Mutating a minibinder against a PRC-barrel domain protein

The target is a PRC-barrel domain protein from Clostridia, possibly a single domain of it.

Target sequence: MVIISFRGEIMFKWRDFYLMKVCNTRGKTLGIISDIYINIANITIDGFAISPTGLFKRKNFISIKSVISIEDGIMVANEAEKFNGTKFKSIKYIDVINDEDITIGVLDDLIIAKKTLEIKGLILSSGIFDSMIKGKEIINVKHCKICDGYIKYSGNDSVKVKTLPHSLGVIKDVKKI

Starting binder sequence: MSEEERREYEAKIARLRERVKAALLANGFDPSLVDEMAEMIVAQLVPRGVDPDADFELEVGGARRQ

Predicted structure:
């Protein structure tokens, strides 16, 4: 049996896209990622909001369809354009509620597949305060529905993840960047 | 980042991924979903610029070992 290497898909958090440089195919810097536009009905990415957008902030949208590559920055085929849609900032921290109408957390971040730019999961925190002690909950997006003012989670496959600190390891990694 | 540093980083990520998969399976997580969930957990454990030698604890929701 031939095992073709890693079969999963490399994933990033939305926070990892924040402030990434966006350039066109001619090498012009268009701006930096400031937000992400979400299609609420199917929980997909419509595109990115960039800043600075100059004096005319209405043209701040980069369609997801125009993305050519993602490396240290994002290369896109088109210029910024107008778009009226939902930004992630407007739904961040809304309640996530299970089938028993119990709040299991608030929306903290998105997990995005690098190659497809599909949202695969949601990261939840335990309330207004991000708590390293309590960890973060990860849920699969396929069991989620964005409603008016909350997210319904109908799955049972969630995982809570708590990072345990090493002594000085985190400080050393910050310096290496 | 040098090519050597990149290879070391990728090796650390690969080892972390395998530790996460093993922890998921040990806690009764659905084997058909392990690969995808493990990638999501790795993304949470290792934000950009953080050492991938993270220690972690997992709690699998709804899963029980009997």
């Amino acid at each position: 049996m031939v095992i073709i290497s890693f079969r999963g898909e490399i994933m990033f958090k939305w926070r990892d896209f924040y402030l990434m440089k966006v350039c066109n195919t001619r090498g012009k810097t268009l701006g930096i990622i400031s937000d992400i536009y979400i299609n609420i009905a199917n929980i997909t990415i419509d595109g990115f909001a960039i800043s600075p957008t100059g004096l005319f902030k209405r043209k701040n949208f980069i369609s997801i369809k125009s993305v050519i590559s993602i490396e240290d920055g994002i290369m896109v085929a088109n210029e910024a354009e107008k778009f009226n849609g939902t930004k992630f900032k407007s739904i961040k921290y809304i309640d996530v509620i299970n089938d028993e109408d119990i709040t299991i957390g608030v929306l903290d971040d998105l997990i995005i597949a690098k190659k497809t730019l599909e949202i695969k999961g949601l990261i939840l925190s335990s309330g207004i305060f991000d708590s390293m002690i309590k960890g973060k909950e990860i849920i699969n997006v396929k069991h989620c529905k964005i409603c008016d003012g909350y997210i319904k989670y109908s799955g049972n496959d969630s995982v809570k993840v708590k990072t345990l600190p090493h002594s000085l390891g985190v400080i050393k990694d910050v310096k290496k960047i | 980042m040098s090519e050597e540093e990149r290879r070391e980083y990728e090796a650390k990520i690969a080892r972390l991924r395998e530790r996460v998969k093993a922890a998921l399976l040990a806690n009764g997580f659905d084997p058909s979903l392990v690969d995808e969930m493990a990638e999501m957990i790795v993304a949470q454990l290792v934000p950009r610029g953080v050492d991938p030698d993270a220690d972690f604890e997992l709690e699998v929701g709804g899963a029980r070992r009997q």

Every structure and every effect on binding described here is a computed estimate, and none has been measured.

1. Problem: Suppose we can afford only mutants that improve on the reference, initially the starting binder. Does one with aspartate in place of Phe29 and histidine in place of Asp51 qualify? Solution: It doesn't; predicted binding goes down. The binder's Phe29 rests against target Asp157 and Val159, whereas aspartate holds neither. Replacing a nonpolar ring with a negative charge near another acid plausibly hurts. Position 51 has no lasting target contact either way, though its mutation may contribute.

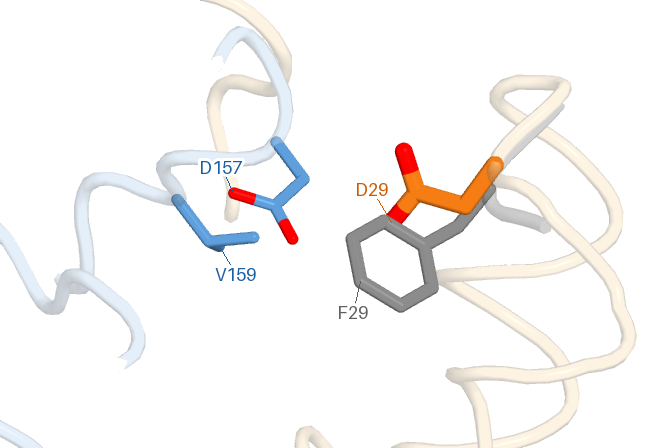
Aspartate in place of Phe29 beside target Asp157 and Val159, with the old side chain gray, the new one orange and target residues blue. In every panel, a dashed line is a polar contact in that particular model; some don't hold up in repeat predictions, and the text doesn't count them.

2. Problem: True or false: with arginine in place of Glu39 and lysine in place of Ala54, the mutant binds less tightly than the reference. Solution: True, far less tightly, by prediction. Glu39, in the binder's second helix, lies against target Phe6, Glu9 and Met11. Arginine loses these contacts, Lys54 finds no partner, and the binder shifts. The long, positive arginine may fit this patch poorly.

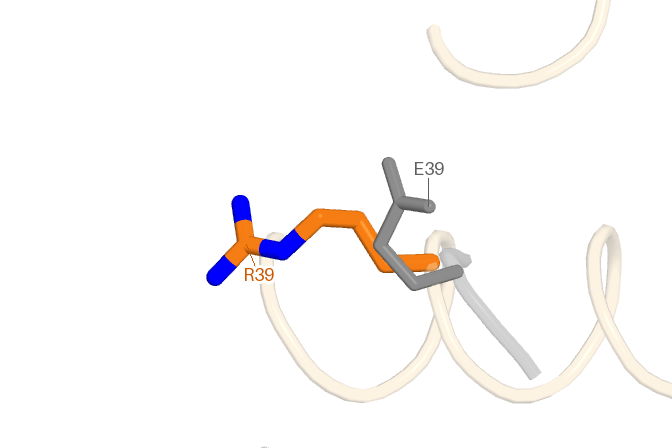
Arginine in place of Glu39, with the binders superimposed and no target residue drawn.

3. Problem: Could glutamine in place of Leu33 and aspartate in place of Glu39 give the binder a tighter hold? Solution: Yes, the modelled hold is tighter, and this mutant becomes the reference. Binder loop position 33 trades contact with target Asp157 for a hydrogen bond to target Lys142. The shorter Asp39 sits against target Gly8, Glu9 and Met11 and hydrogen-bonds to the backbone of that Glu9. Either new bond could explain the gain.

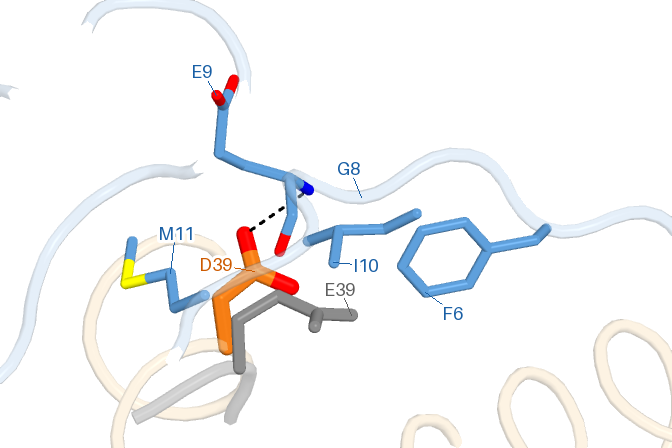
Aspartate in place of Glu39, near target Phe6, Gly8, Glu9 and Met11.

4. Problem: Could leucine in place of Met40 and proline in place of Arg48 weaken the interaction? Solution: Yes, it is expected to weaken greatly. The binder's Met40 nestles among target Met11, Ile111, Lys120 and Ile138; in the shifted mutant, leucine meets target Met11, Phe12 and Lys13. Binder Arg48 forms hydrogen bonds with target Asp16, Glu71 and Asp72, plus a salt bridge to the last. Proline keeps none of these, which may account for much of the damage.

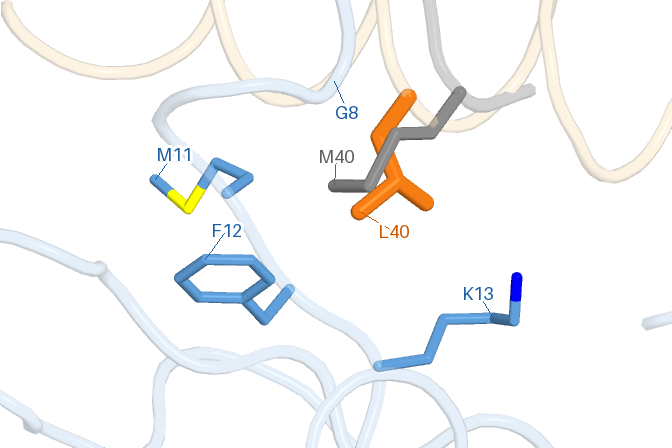
Leucine in place of Met40, with the binders superimposed, near target Met11, Phe12 and Lys13.

5. Problem: Does leucine in place of Met40, with arginine in place of Pro47, leave binding unchanged? Solution: No, predicted binding falls sharply. The binder's Pro47 only grazes target Lys13 and Asp16, but its rigid ring may shape the loop carrying Arg48. The mutant cannot be placed reliably on the target, so its contacts cannot tell us which mutation matters.

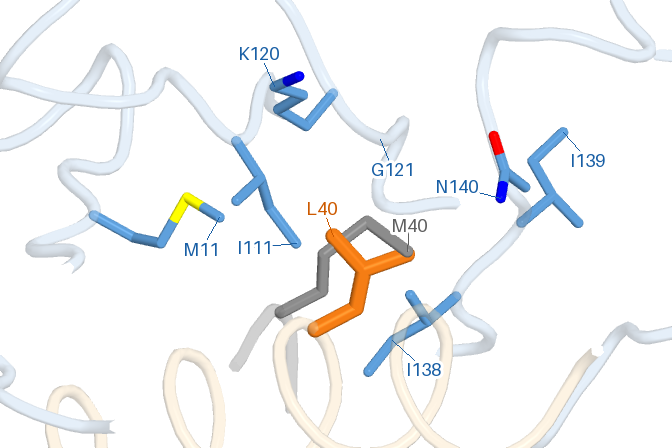
Leucine in place of Met40, with target Met11, Ile111, Lys120 and Ile138.

6. Problem: If we pay only for improvements, do serine in place of Val60 and leucine in place of Gln66 make the cut? Solution: They don't; computed binding drops steeply. In the reference, Val60 brushes target Ser158, and the terminal Gln66 hydrogen-bonds to the backbone of target Ile104. A leucine side chain cannot form such a bond, but without a trustworthy model of the mutant complex the cause stays open.

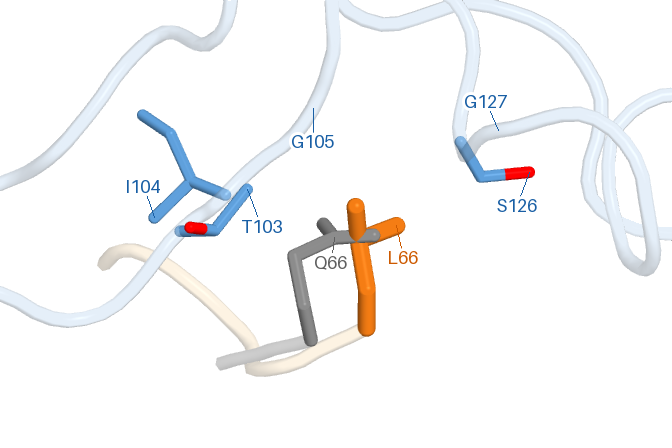
Leucine in place of Gln66, near target Thr103, Ile104 and Gly105.

7. Problem: True or false: tyrosine in place of Met40, with glutamine in place of Ala54, gives weaker binding than the reference. Solution: True, much weaker in the prediction. Of the target residues surrounding methionine, tyrosine retains only Met11. The binder moves, and its Gln33 lets go of target Lys142, while its Gln54 merely skims target Leu164. The aromatic ring is probably too bulky for the space that flexible methionine fills.

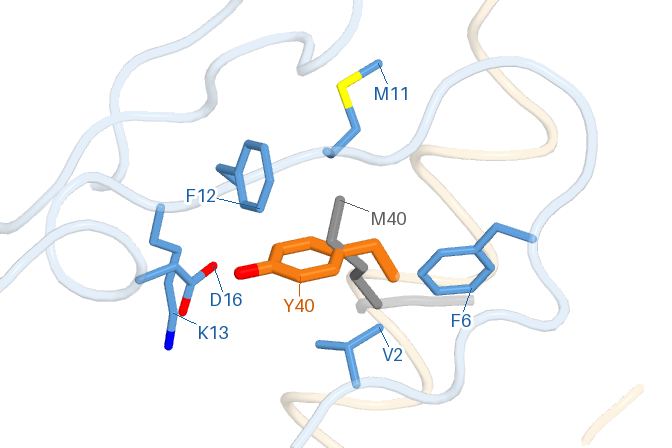
Tyrosine in place of Met40, with the binders superimposed, near target Phe6, Met11 and Lys13.

8. Problem: Could aspartate in place of Ala43 and glutamate in place of Leu58 tighten the grip? Solution: No, the modelled grip is far looser. The binder's helical Ala43 touches target Met11, and Leu58, on its strand, touches target Val159. Neither acid keeps a stable contact, and the binder docks differently. Burying charge against nonpolar side chains is costly, so either mutation could be responsible.

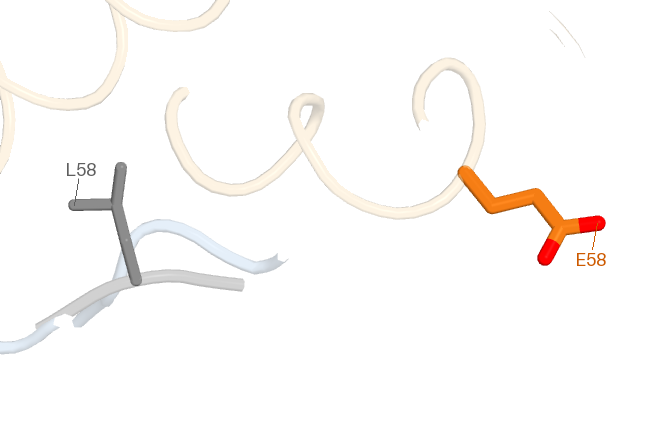
Glutamate in place of Leu58, with the binders superimposed and no target residue drawn.

9. Problem: Might arginine in place of Phe29 and isoleucine in place of Met40 weaken the interaction? Solution: Yes, a large loss is predicted, and no dependable bound arrangement emerges. Arginine would put a charge where the binder's ring covers target Val159. Isoleucine branches close to the backbone and may fit poorly between target Met11 and Ile138. Both explanations are conjecture.

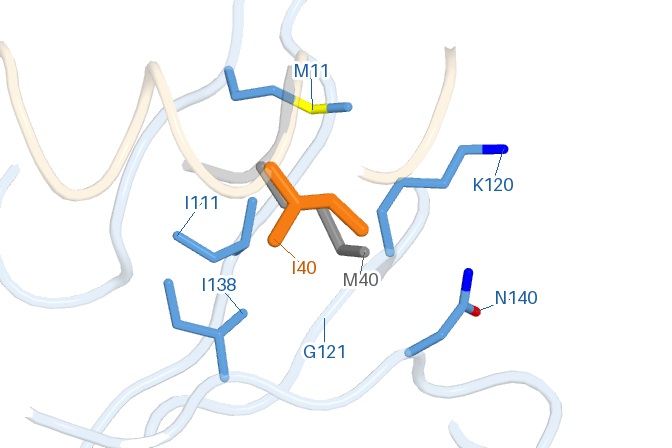
Isoleucine in place of Met40, with target Met11, Ile111, Lys120 and Ile138.

10. Problem: Is binding unchanged with valine in place of Ile41 and proline in place of Gly61? Solution: No, predicted binding goes up, and this mutant is the new reference. The smaller Val41 keeps target Ile138 and Val161 but gives up target Val159. Pro61 exchanges a backbone hydrogen bond with target Ser158 for contact with target Lys160. Proline may stiffen the chain just beyond the binder's strand, although the contacts alone do not explain the gain or assign it to either mutation.

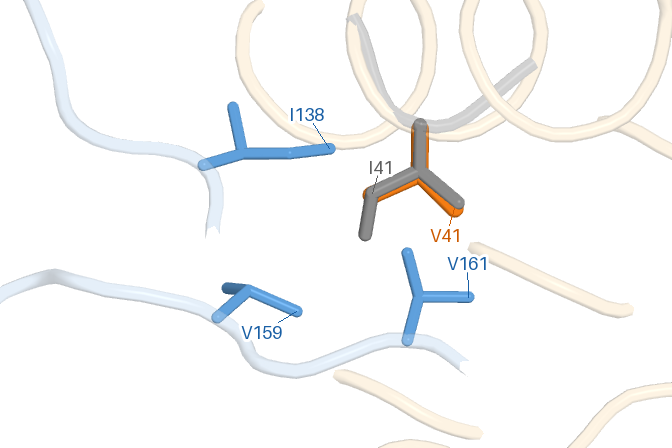
Valine in place of Ile41, beside target Ile138, Val159 and Val161.

11. Problem: Our budget covers only stronger binders. Do methionine in place of Lys21 and methionine in place of Phe29 qualify? Solution: They don't; computed binding is about flat, so the reference stays. Binder position 21 has no persistent target contact before or after. Met29 keeps target Asp157 but loses target Val159, and binder Gln33 switches its hydrogen bond from target Lys142 to Asp157. An aromatic ring thus seems dispensable at position 29, at least in this pairing.

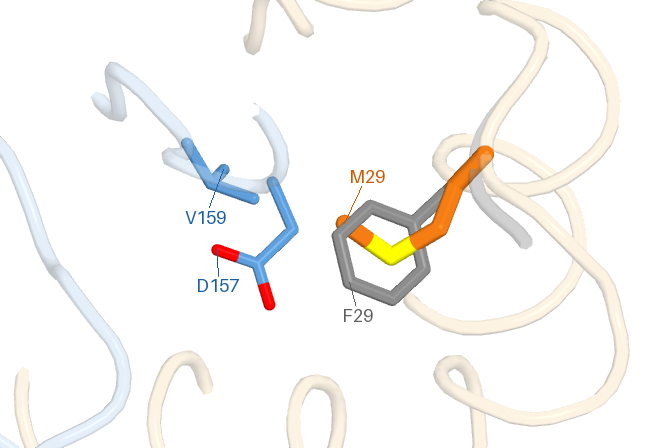
Methionine in place of Phe29, beside target Asp157 and Val159.

12. Problem: True or false: histidine in place of Gln44 and serine in place of Arg48 loosen binding. Solution: True, the mutant is predicted to bind less tightly. His44 preserves glutamine's contacts with target Ile123, Lys136, Ile138 and Val161 and adds a backbone hydrogen bond to target Lys13. The short Ser48 loses all of arginine's contacts, including the salt bridge to target Asp72, making it the likelier cause.

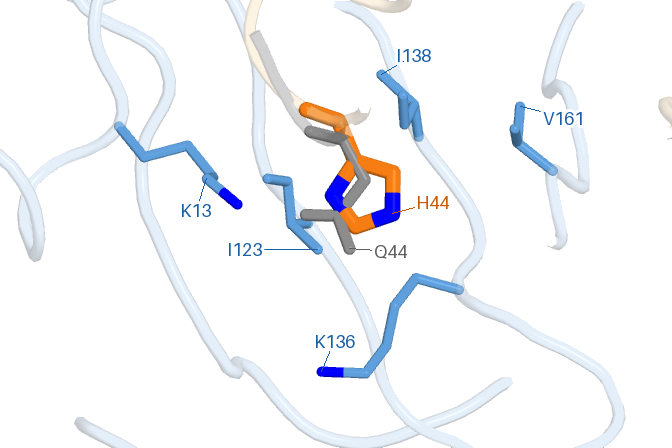
Histidine in place of Gln44, among target Lys13, Ile123, Lys136, Ile138 and Val161.

13. Problem: On the present reference, could leucine in place of Met40 and arginine in place of Pro47 give a firmer hold? Solution: No, the expected hold is much looser. Leu40 stays against target Ile111, Lys120 and Ile138, and Arg47 gains a salt bridge to target Asp16. Yet the binder shifts, separating its Leu24 from target Val159 and its Val41 from target Ile138. New charge pairs apparently cannot repay the disturbed nonpolar packing.

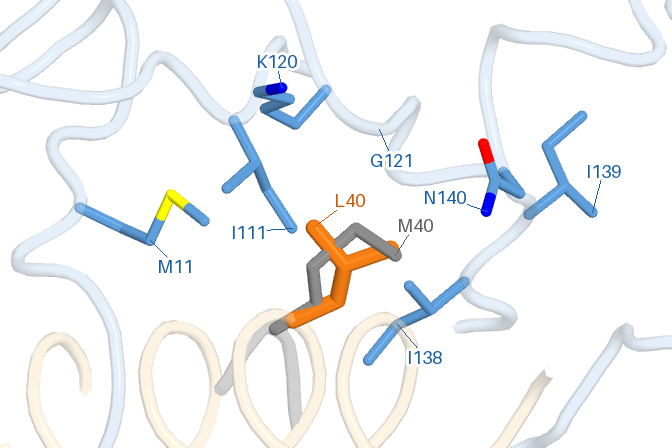
Leucine in place of Met40, with target Ile111, Lys120, Gly121 and Ile138.

14. Problem: Could tyrosine in place of Phe56 and arginine in place of Leu58 weaken the interaction? Solution: Yes, severely, according to the prediction. Both sit on the binder strand that pairs with the target. Phe56 lightly touches the target from Val161 to Leu164, and Leu58 leans on target Val161. The mutant has no reliable docking position, but with the earlier glutamate it suggests that position 58 tolerates neither charge.

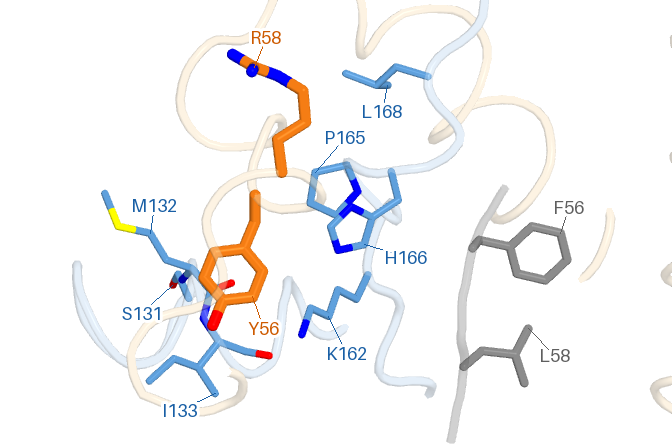
Tyrosine in place of Phe56 and arginine in place of Leu58, overlaid on the reference pose near target Met132, Lys162 and His166.

15. Problem: Do arginine in place of Pro47 and asparagine in place of Val50 leave binding as it is? Solution: No, modelled binding goes down. Where proline makes only glancing contact, Arg47 brings positive charge close to target Lys13 and Arg15. Position 50, previously free, just reaches target Thr163, and binder Arg48 loses its backbone hydrogen bond to target Asp16. Repulsion may contribute, but since Arg47 can also pair with that aspartate, a distorted loop may be the broader explanation.

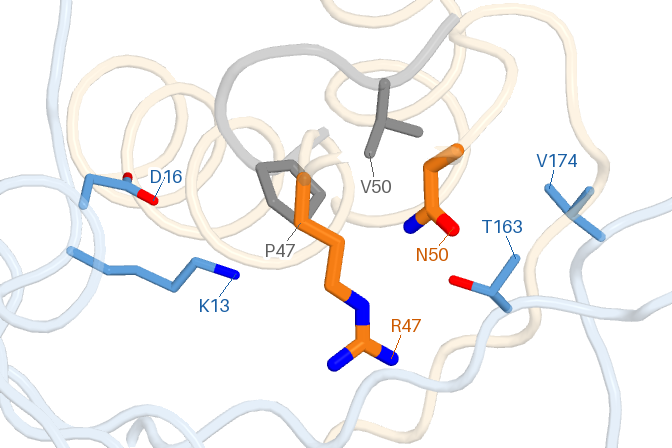
Arginine in place of Pro47 and asparagine in place of Val50, with target Lys13, Asp16 and Thr163.

16. Problem: If only gains are worth funding, does leucine in place of Met40, with valine in place of Ala54, earn a place? Solution: It doesn't; predicted binding is roughly level, and the reference stands. Leu40 keeps all of methionine's partners and adds target Gly121, while Val54 newly brushes target Thr163 and His166. Leucine can therefore fit. Its earlier losses may stem from the accompanying mutations at positions 47 and 48, unless valine compensates here.

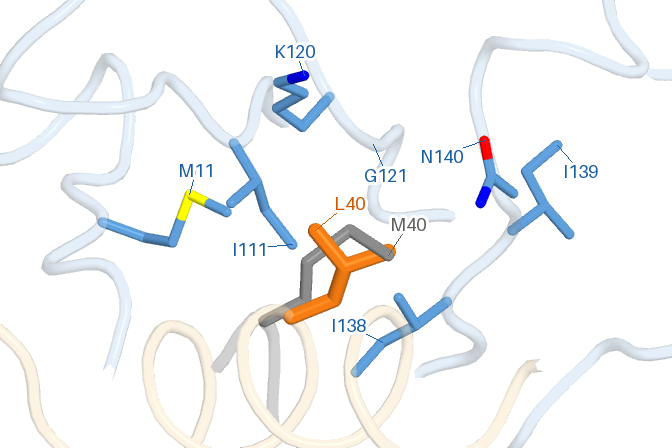
Leucine in place of Met40, among target Met11, Ile111, Lys120, Gly121 and Ile138.

17. Problem: True or false: with asparagine in place of Val50 and serine in place of Asp51, the binder holds less tightly than the reference. Solution: True, far less tightly, as computed. Neither original loop residue steadily touches the target, and the mutant's placement is uncertain, so contacts offer no explanation. These residues may support the binder's own fold.

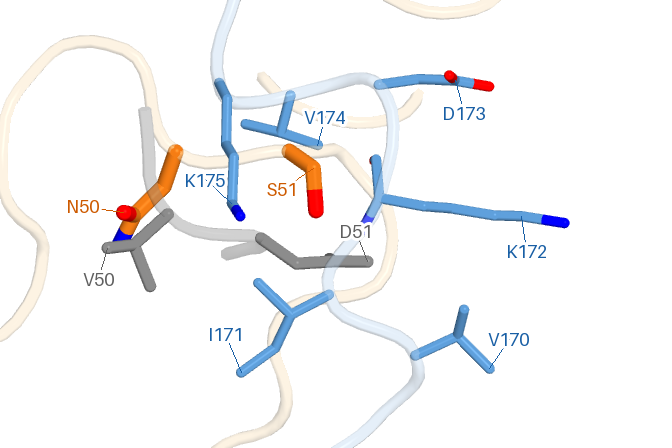
Asparagine in place of Val50 and serine in place of Asp51, overlaid on the reference pose with target Val170 through Lys175.

The best design overall is mutant 10, which carries Gln33, Asp39, Val41 and Pro61. It is predicted to bind better than the starting binder, through a confidently modelled interface.

Final binder sequence: MSEEERREYEAKIARLRERVKAALLANGFDPSQVDEMADMVVAQLVPRGVDPDADFELEVPGARRQ

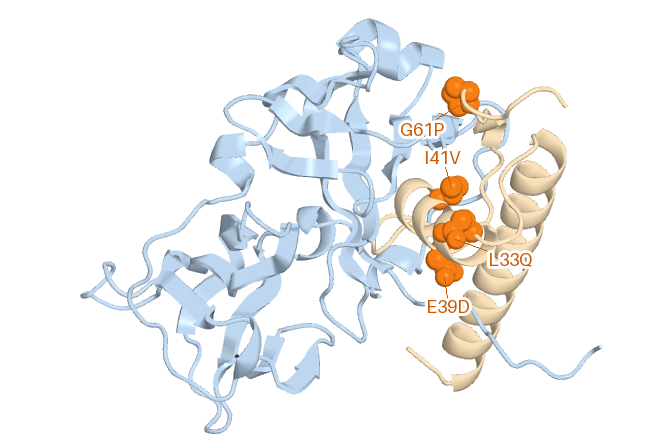
The whole final complex, with the target pale blue, the binder pale orange and side chains that differ from the start as orange spheres.

What, then, does this target want? The predictions favor a nonpolar binder face over target Met11, Ile111, Ile138, Val159 and Val161. Met37, Met40, Val41, Ala43 and Leu45 supply it from the second helix, helped by Gln44 and by Leu24, Phe29 and Leu58. Leucine at 40 and methionine at 29 can be tolerated. Alongside, the backbones of binder Asp55, Glu57 and Glu59 pair with target Leu164, Lys162 and Lys160, and binder Pro61 follows the strand.

Around that core, the predictions favor polar partners: binder Gln33 for target Lys142, Glu36 for target Lys120 and Asn140, a short acid at 39 for the backbone of target Glu9, and Arg48 for target Asp72.

They disfavor charge at binder positions 29, 43 and 58, arginine at 39 or 47, tyrosine or isoleucine at 40, loss of Arg48, and asparagine at 50. Because every mutant carries a pair of mutations, each of these single-position preferences remains an inference.